# Mutating a nanobody against a Cro/C1-type HTH protein

The target was a Cro/C1-type HTH DNA-binding domain-containing protein from Eubacteriales.

Target sequence, possibly one domain of the protein: MKNKVISINDYGKVRITLKNVMDKQKISRNALARAINARFEVIDKWYNGNVEKIDADVLARICFVLECAPADIIHYEPTNNID

Starting nanobody, numbered sequentially along the chain: QWQLVESGGGLVQAGGSLRLSCTASGFLDRLFEVGWYRQTAGNEREWVAAIYIGVRTKYADSVKGRFTISRDNAKNTVYLQMNSLKPEDTAVYYCAARGYLGDYPFEIVEYWGQGTPVTVSS

The predicted pose of the binder on its target:
């Protein structure tokens, strides 16, 4: 096919792995929210991977407090099925 | 107004133990780092230990294995258990904490206690 239209789900996905980092360090959602001065609902979305728009300031505060890089909690998972 | 109050310092013989306490006037879990520092006369303050959110702790090499930092959020208190004390541990011990406080853009604020003197006699 000379022109291939890729559906919104064919270009891969972004996976949020903050939950894994928090569980390893035994950090609750309430604890992280309080530590970065954010509402619980903000961290709950990140924890459950339900983030469609990434607030850069929230990301920076999370990374600073956890001493991690964005790449430790945000991953691009490409698809192999482009032809 | 946020305040940190240290207690538990005093005179102890070498090989002995003391437990220092640092009690915060506000909720301790709003602070992402609470640490202990110490200072001897004529010298700069030296970092001793820190506790972060969760279970993560860090220690200076000079105290590792002898000192333990812990937290009780219900009492808004951080403890420094000092075992196997040496004359070199003689200092004024300070509690310090950092948190993201205020409105956007958030600032990191540092709070310091007044210090509690510890003397270890040989």
């Amino acid at each position: 096919m000379k022109n291939k239209v890729i559906s919104i789900n064919d270009y891969g996905k972004v996976r949020i792995t903050l939950k894994n980092v928090m569980d390893k360090q035994k950090i609750s959602r309430n604890a992280l929210a309080r530590a970065i001065n954010a509402r619980f609902e903000v961290i709950d979305k990140w924890y459950n991977g339900n983030v469609e728009k990434i607030d850069a300031d929230v990301l920076a505060r999370i990374c600073f407090v956890l001493e991690c890089a964005p790449a430790d909690i945000i991953h691009y998972e490409p698809t192999n099925n482009i032809d | 107004q946020w305040q940190l109050v240290e207690s538990g310092g005093g005179l102890v013989q070498a090989g002995g133990s003391l437990r220092l306490s640092c009690t915060a006037s506000g909720f301790l879990d709003r602070l992402f780092e609470v640490g202990w520092y110490r200072q001897t006369a004529g010298n700069e303050r030296e970092w001793v230990a820190a506790i972060y959110i969760g279970v993560r702790t860090k220690y200076a090499d000079s105290v590792k294995g002898r000192f333990t930092i812990s937290r009780d959020n219900a009492k808004n208190t951080v403890y420094l258990q000092m075992n196997s004390l040496k004359p070199e541990d003689t200092a004024v011990y300070y509690c310090a904490a950092r948190g993201y406080l205020g409105d956007y853009p958030f600032e990191i604020v540092e709070y310091w206690g007044q210090g509690t003197p510890v003397t270890v006699s040989s």

Nothing was measured in a lab; every structure and outcome below was a computed prediction.

## Gly54Lys

For the binder in complex with the target, Gly54Lys was predicted to be a strongly affinity-reducing change. In the starting design, the first template, Gly54 of CDR2 lay lightly against the target's Gln25, Lys26 and Ile27. With lysine there, the binder could not be placed reliably. A long, charged side chain may not have fitted where glycine had only a hydrogen. The template was kept.

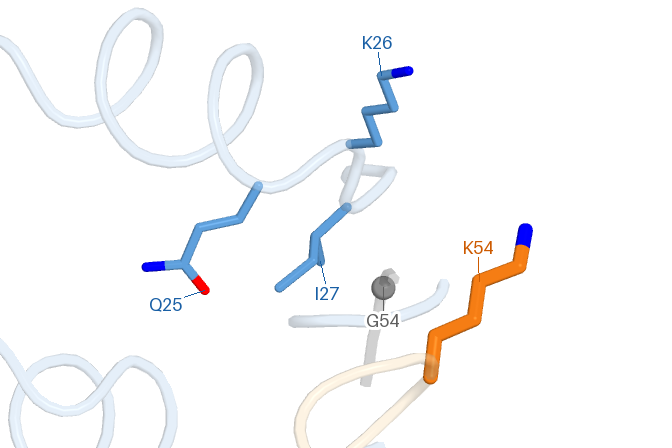
Gly54Lys beside target Gln25, Lys26 and Ile27, with the old residue in gray, the new side chain in orange and the target's residues in blue. These views use one predicted model apiece and draw its polar contacts as dashes; the text counts only contacts that most of the models share.

## Phe106Val + Ile108Asp

Phe106Val + Ile108Asp was flagged in the prediction as probably far looser than the template. In CDR3, Phe106 had rested on target Asn37 and Arg61, and Ile108 on target Phe64. The mutant had no dependable pose and was dropped. Either losing the ring or putting a charge beside Phe64 could have been responsible.

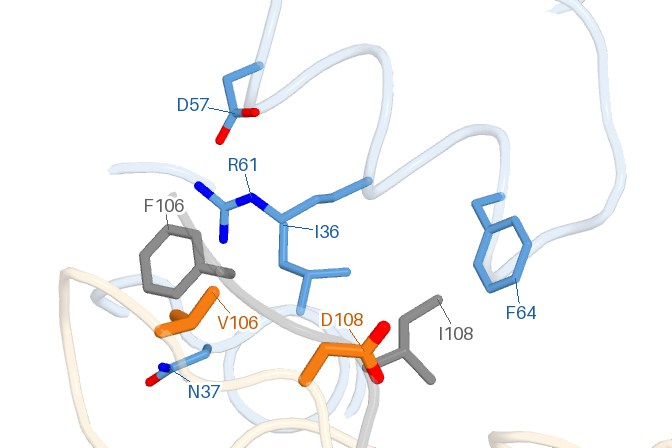
Phe106Val + Ile108Asp laid onto the template's pose, near target Asn37, Arg61 and Phe64.

## Val55Ile

With Val55Ile included, the binder was predicted to track the template closely. Valine and isoleucine at this CDR2 position both lay against target Gln25 and Lys26 and made a backbone-to-backbone hydrogen bond with Gln25. The extra carbon found no new partner, and valine stayed in the template.

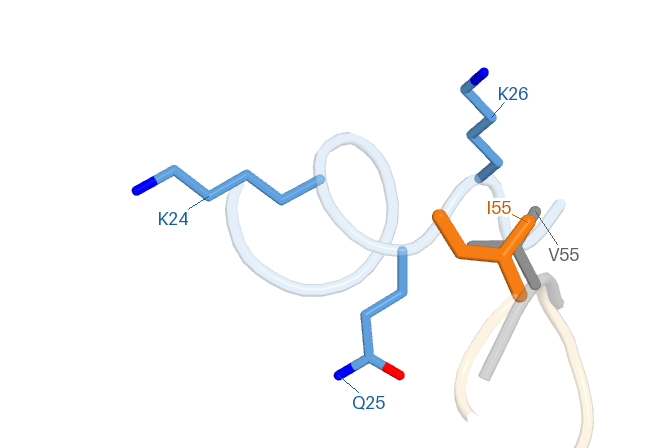
Val55Ile beside target Lys24, Gln25 and Lys26.

## Tyr100Phe

In the modelled complex, Tyr100Phe was an affinity-enhancing change. Tyr100 of CDR3 had packed against target Ile36, Arg61, Phe64 and Val65, and phenylalanine kept all but Val65. No added contact explained the gain, but this largely nonpolar patch may have suited a ring without a hydroxyl, which is costly to remove from water. This mutant became the template.

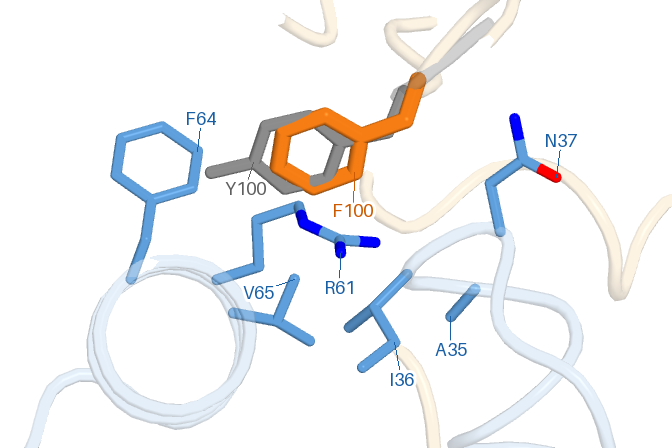
Tyr100Phe among target Ile36, Arg61, Phe64 and Val65.

## Gly54Tyr

The prediction flagged Gly54Tyr as probably looser than the template. Where glycine had brushed target Gln25, Lys26 and Ile27, tyrosine leaned on target Ala31. The binder's Ile53 came away from target Leu32, and its Val55 lost both the backbone bond to Gln25 and the contact with Lys26. CDR2 appeared to have shifted to accommodate the ring, and glycine was retained.

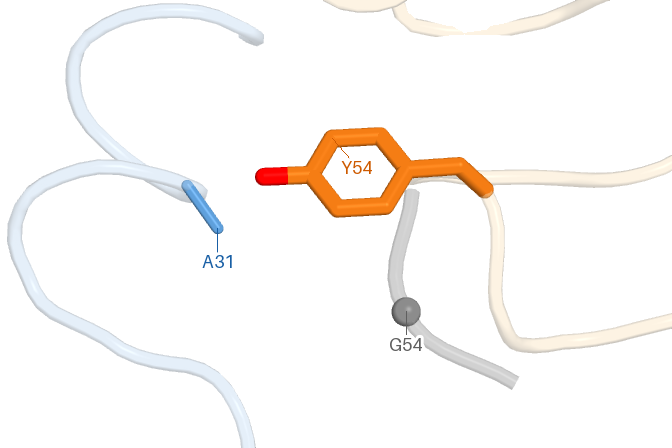
Gly54Tyr beside target Ala31, with the old binder laid onto the new pose.

## Arg56Lys

As long as it carried Arg56Lys, the binder was expected to bind about as well as the template. Arg56 of CDR2 had hydrogen-bonded to the backbone of target Val65 and Leu66 and lain against Glu67. Lysine formed a salt bridge with Glu67 instead, while the binder's Val55 lost its backbone bond and packing with target Gln25. The charge pair may have offset those losses. Arginine stayed.

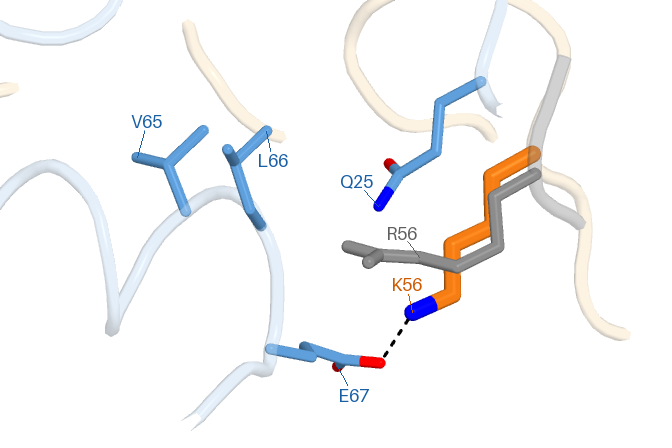
Arg56Lys with target Gln25, Val65, Leu66 and Glu67.

## Gly54His + Phe100Gln

For the bound nanobody, Gly54His + Phe100Gln was computed to reduce affinity sharply. Gly54 had sat close to target Gln25 through Ile27, and Phe100 had covered target Ile36, Arg61 and Phe64. No trustworthy pose emerged, and the pair was discarded. Crowding in CDR2 and a polar amide on a hydrophobic patch were both plausible causes that this mutant could not separate.

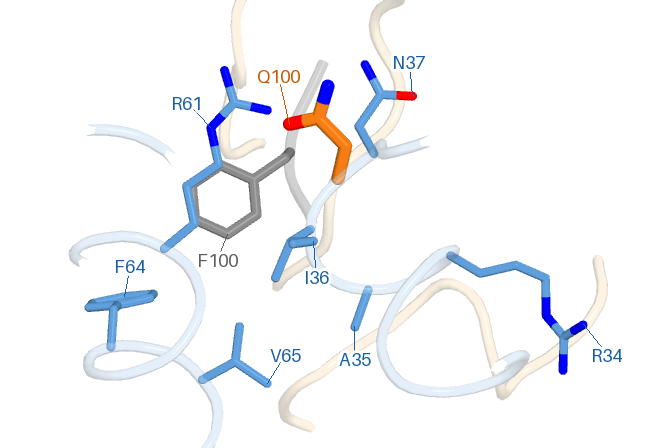
Phe100Gln among target Ile36, Arg61, Phe64 and Val65.

## Leu101Val

Leu101Val was flagged as probably tighter than the template in the prediction. This CDR3 residue only grazed target Asn37, before and after, so the contacts did not explain the gain. A β-branched side chain restricts the backbone and might have steadied the loop. Val101 joined Phe100 in the template.

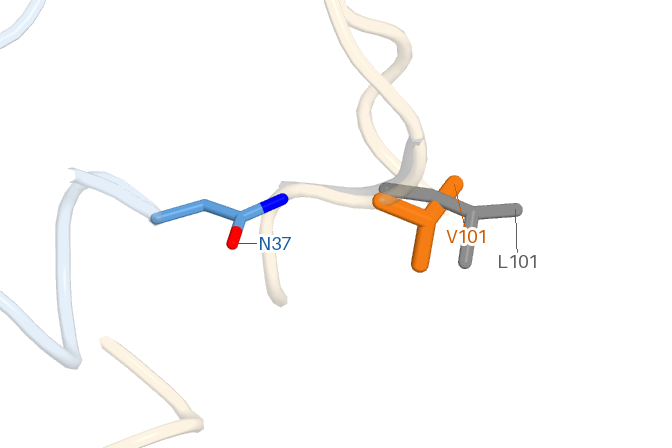
Leu101Val beside target Asn37.

## Arg56Asn + Ile108Tyr

With Arg56Asn + Ile108Tyr included, the binder was predicted to fall far short of the template. Here Arg56 had a salt bridge with target Glu67 and a hydrogen bond to the Val65 backbone, while Ile108 lay on target Phe64. The mutant found no convincing placement and was set aside. Asparagine removed charge and reach, and tyrosine added bulk; either could have hurt.

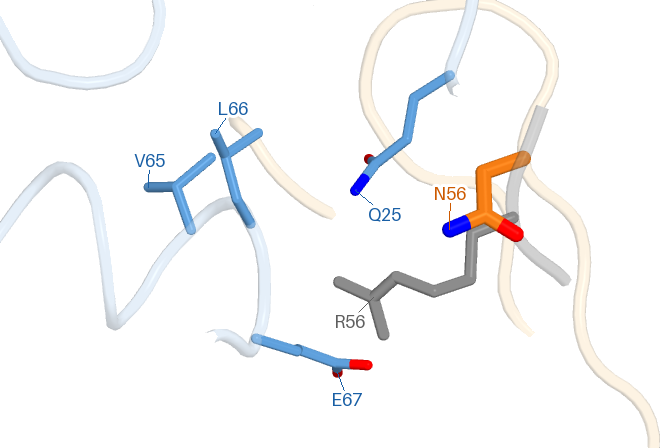
Arg56Asn with target Gln25, Val65, Leu66 and Glu67.

## Val55Tyr

In the predicted complex, Val55Tyr was a severely affinity-reducing change. Valine had packed against target Gln25 and Lys26 and bonded to the Gln25 backbone, whereas tyrosine held no consistent contact with the target. Since isoleucine had been tolerated, the site seemed to accept a compact aliphatic group but not this large ring. The template did not change.

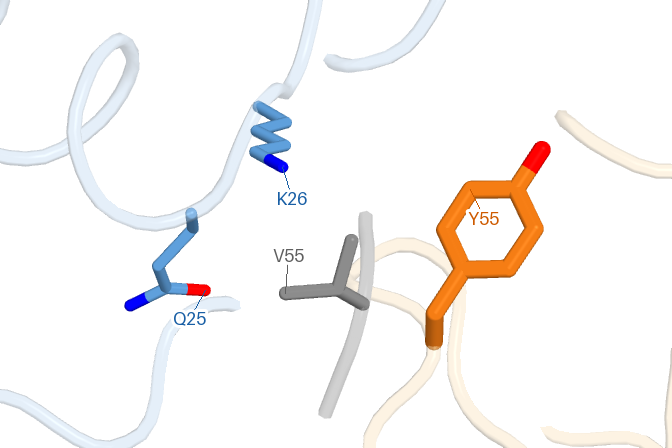
Val55Tyr beside target Gln25 and Lys26.

## Phe27Tyr + Arg56Tyr

The calculation flagged Phe27Tyr + Arg56Tyr as probably much looser than the template. Residue 27 of CDR1 only skimmed target Arg34 in either form. Tyr56 touched and hydrogen-bonded to target Glu67, but lacked arginine's salt bridge and its bond to the Val65 backbone. The binder's Val55 also lost its hold on target Gln25. These changes pointed toward position 56, although neither mutation was tested alone. Neither was kept.

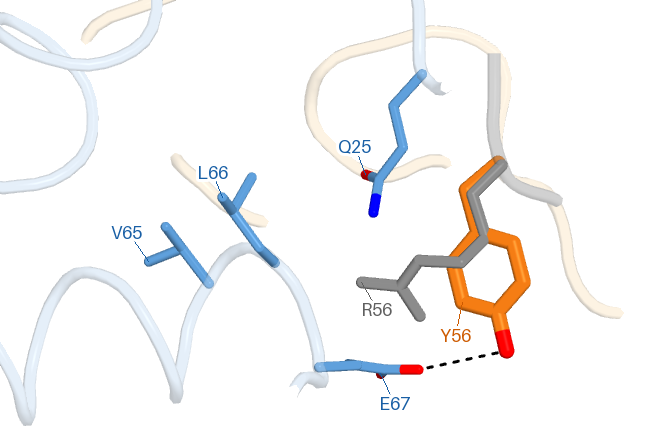
Arg56Tyr with target Gln25, Val65, Leu66 and Glu67.

## Val55Ile + Phe100Ile

As long as Val55Ile + Phe100Ile was included, the binder was predicted to outbind the template. Ile55 reproduced valine's contacts with target Gln25 and Lys26. Ile100 kept the ring's contacts with target Ile36, Arg61 and Phe64 and added Asn37. Val55Ile alone had been neutral on an earlier template, which suggested that a branched, nonpolar side chain fitted better at position 100, though a joint effect remained possible. Both mutations entered the template.

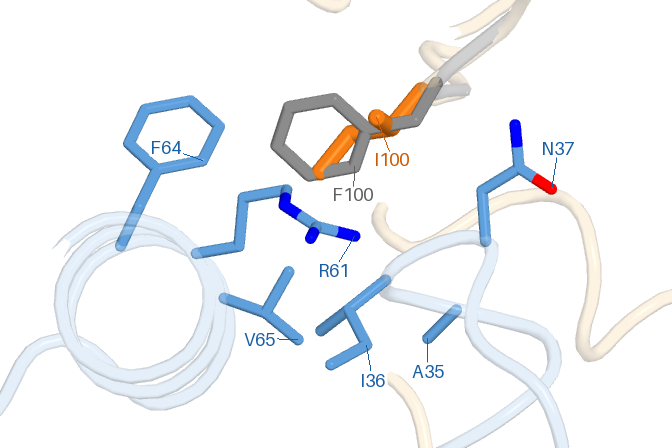
Phe100Ile among target Ile36, Asn37, Arg61 and Phe64.

## Phe32Met

For the binder on its target, Phe32Met was predicted to lower affinity greatly. Phe32 of CDR1 had nestled against Phe64 and Val65 on a target helix, and with methionine the binding mode became uncertain. Methionine is also hydrophobic, so the flat, rigid shape of the ring probably mattered. Phenylalanine was retained.

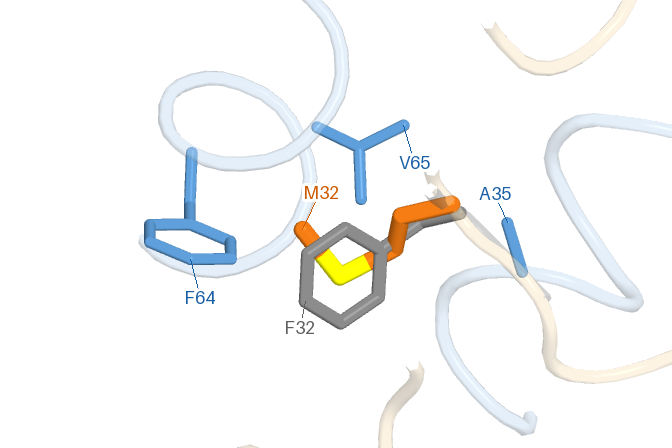
Phe32Met beside target Ala35, Phe64 and Val65.

## Arg98Ile + Tyr104Arg

Arg98Ile + Tyr104Arg was flagged by the prediction as probably far looser than the template. In CDR3, Arg98 had made only glancing contact with target Phe64, and Tyr104 had lain on target Asp57. Arg104 might in principle have paired with that aspartate, but no reliable complex was obtained. Lost ring packing or an altered loop shape could have been the cause. The pair was dropped.

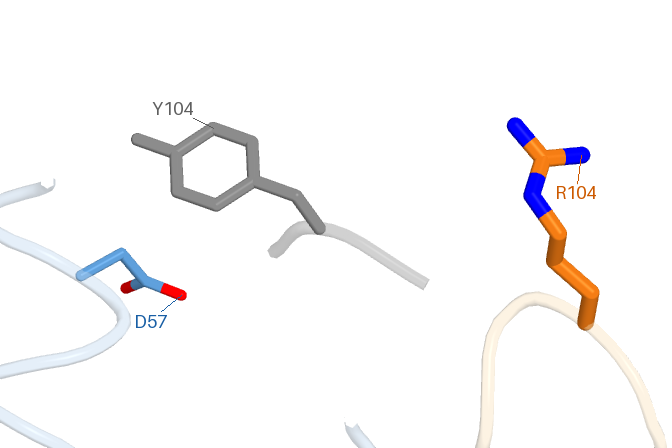
Tyr104Arg near target Asp57, with the mutant laid onto the template's pose.

## Ile108Val

With Ile108Val in place, the binder was expected to underperform the template. Both side chains met target Phe64, so no lost partner accounted for the decline. Valine is one carbon smaller and may have covered the ring less fully. Isoleucine stayed.

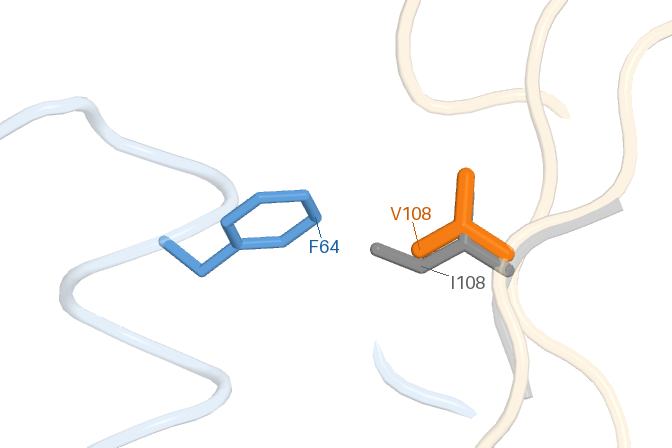
Ile108Val beside target Phe64.

## Lys58His

In the modelled complex, Lys58His was a strongly affinity-reducing change. Lys58 of CDR2 had formed a salt bridge with target Glu67, which the shorter, mostly neutral histidine scarcely reached. The binder's Ile100 also lost contact with target Phe64, hinting that the charge pair helped to seat the wider interface. Lysine was kept.

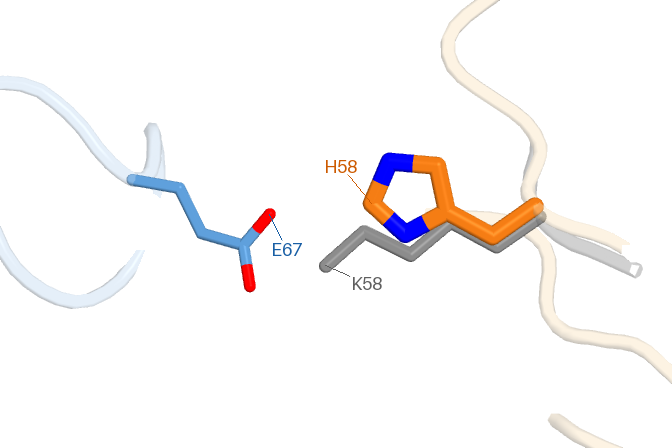
Lys58His beside target Glu67.

## Gly54Ala

The prediction flagged Gly54Ala as probably much looser than the template. Alanine still brushed target Gln25 and Ile27, but no longer Lys26. The binder's Ile53 lost target Ile27 and Leu32, and its Ile55 lost the backbone bond to Gln25. A new backbone hydrogen bond between binder Asp103 and target Arg61 did not compensate. Even a methyl group seemed to unseat CDR2, perhaps because the loop needed glycine's close approach or backbone freedom. Glycine remained.

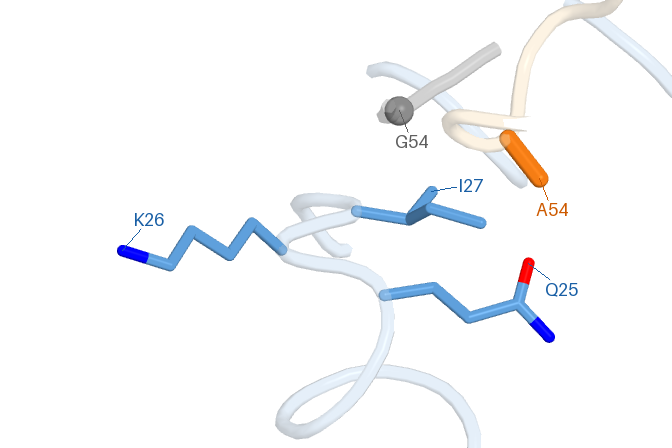
Gly54Ala beside target Gln25, Lys26 and Ile27.

## Phe106Tyr

As long as Phe106Tyr was included, the binder was predicted to stay level with the template. Both rings lay against target Asn37 and Arg61, and the hydroxyl gained no new contact. It was apparently tolerated beside these polar residues, but the mutation was not carried forward.

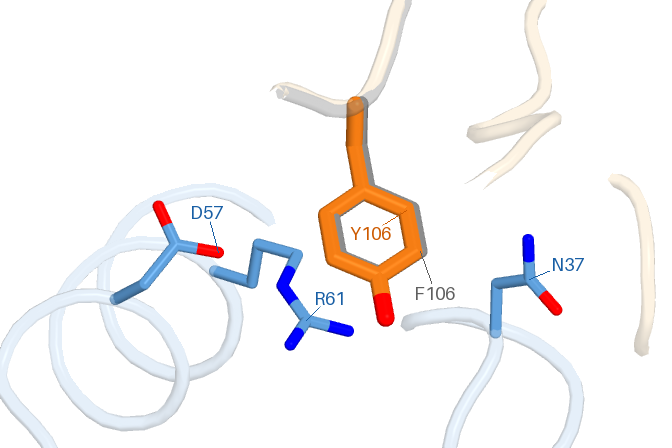
Phe106Tyr with target Asn37, Asp57 and Arg61.

## Val55Ile + Tyr100Ile + Leu101Val

The best design carried Val55Ile + Tyr100Ile + Leu101Val. It was predicted to bind far better than the starting nanobody, and its interface was modelled with confidence.

Final sequence: QWQLVESGGGLVQAGGSLRLSCTASGFLDRLFEVGWYRQTAGNEREWVAAIYIGIRTKYADSVKGRFTISRDNAKNTVYLQMNSLKPEDTAVYYCAARGIVGDYPFEIVEYWGQGTPVTVSS

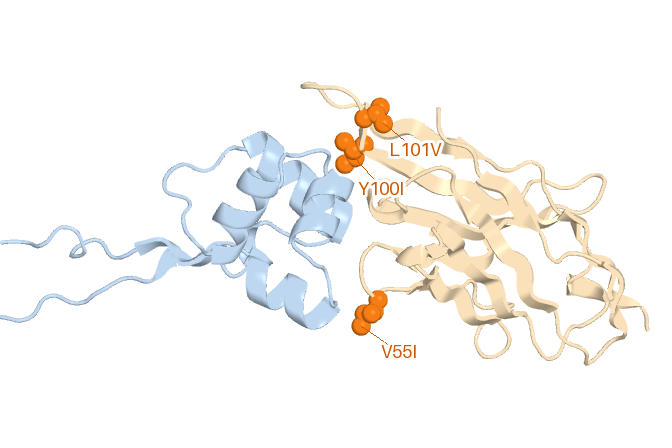
The whole final complex, with the target in pale blue, the binder in pale orange and the side chains of Val55Ile + Tyr100Ile + Leu101Val as orange spheres.

## What the predictions favored

The predictions favored well-fitted nonpolar side chains around the target's Ile36, Phe64 and Val65. On the binder, that meant phenylalanine over methionine at 32 and isoleucine over valine at 108. At 100, phenylalanine beat tyrosine, and isoleucine did better still when introduced with Ile55. Valine was preferred to leucine at 101 despite minimal contact, and either phenylalanine or tyrosine served at 106.

In CDR2, they favored glycine at 54, valine or isoleucine at 55, and positive charges facing target Glu67: arginine or lysine at 56 and lysine at 58. The final interface also included binder Ile53 against target Ile27, Leu32, Ala35 and Val65, a salt bridge from Asp29 to target Arg34, a backbone hydrogen bond from Gly102 to target Asn37, and Tyr104 on target Asp57. None of these was varied alone, so their preferences remained open.

The clearest things to avoid, by these predictions, were a side chain at 54, a bulky ring at 55, and loss of the ring at 32 or the charge at 58. Uncharged residues at 56, glutamine at 100, and aspartate or tyrosine at 108 also looked unfavorable, though they appeared only in paired mutations.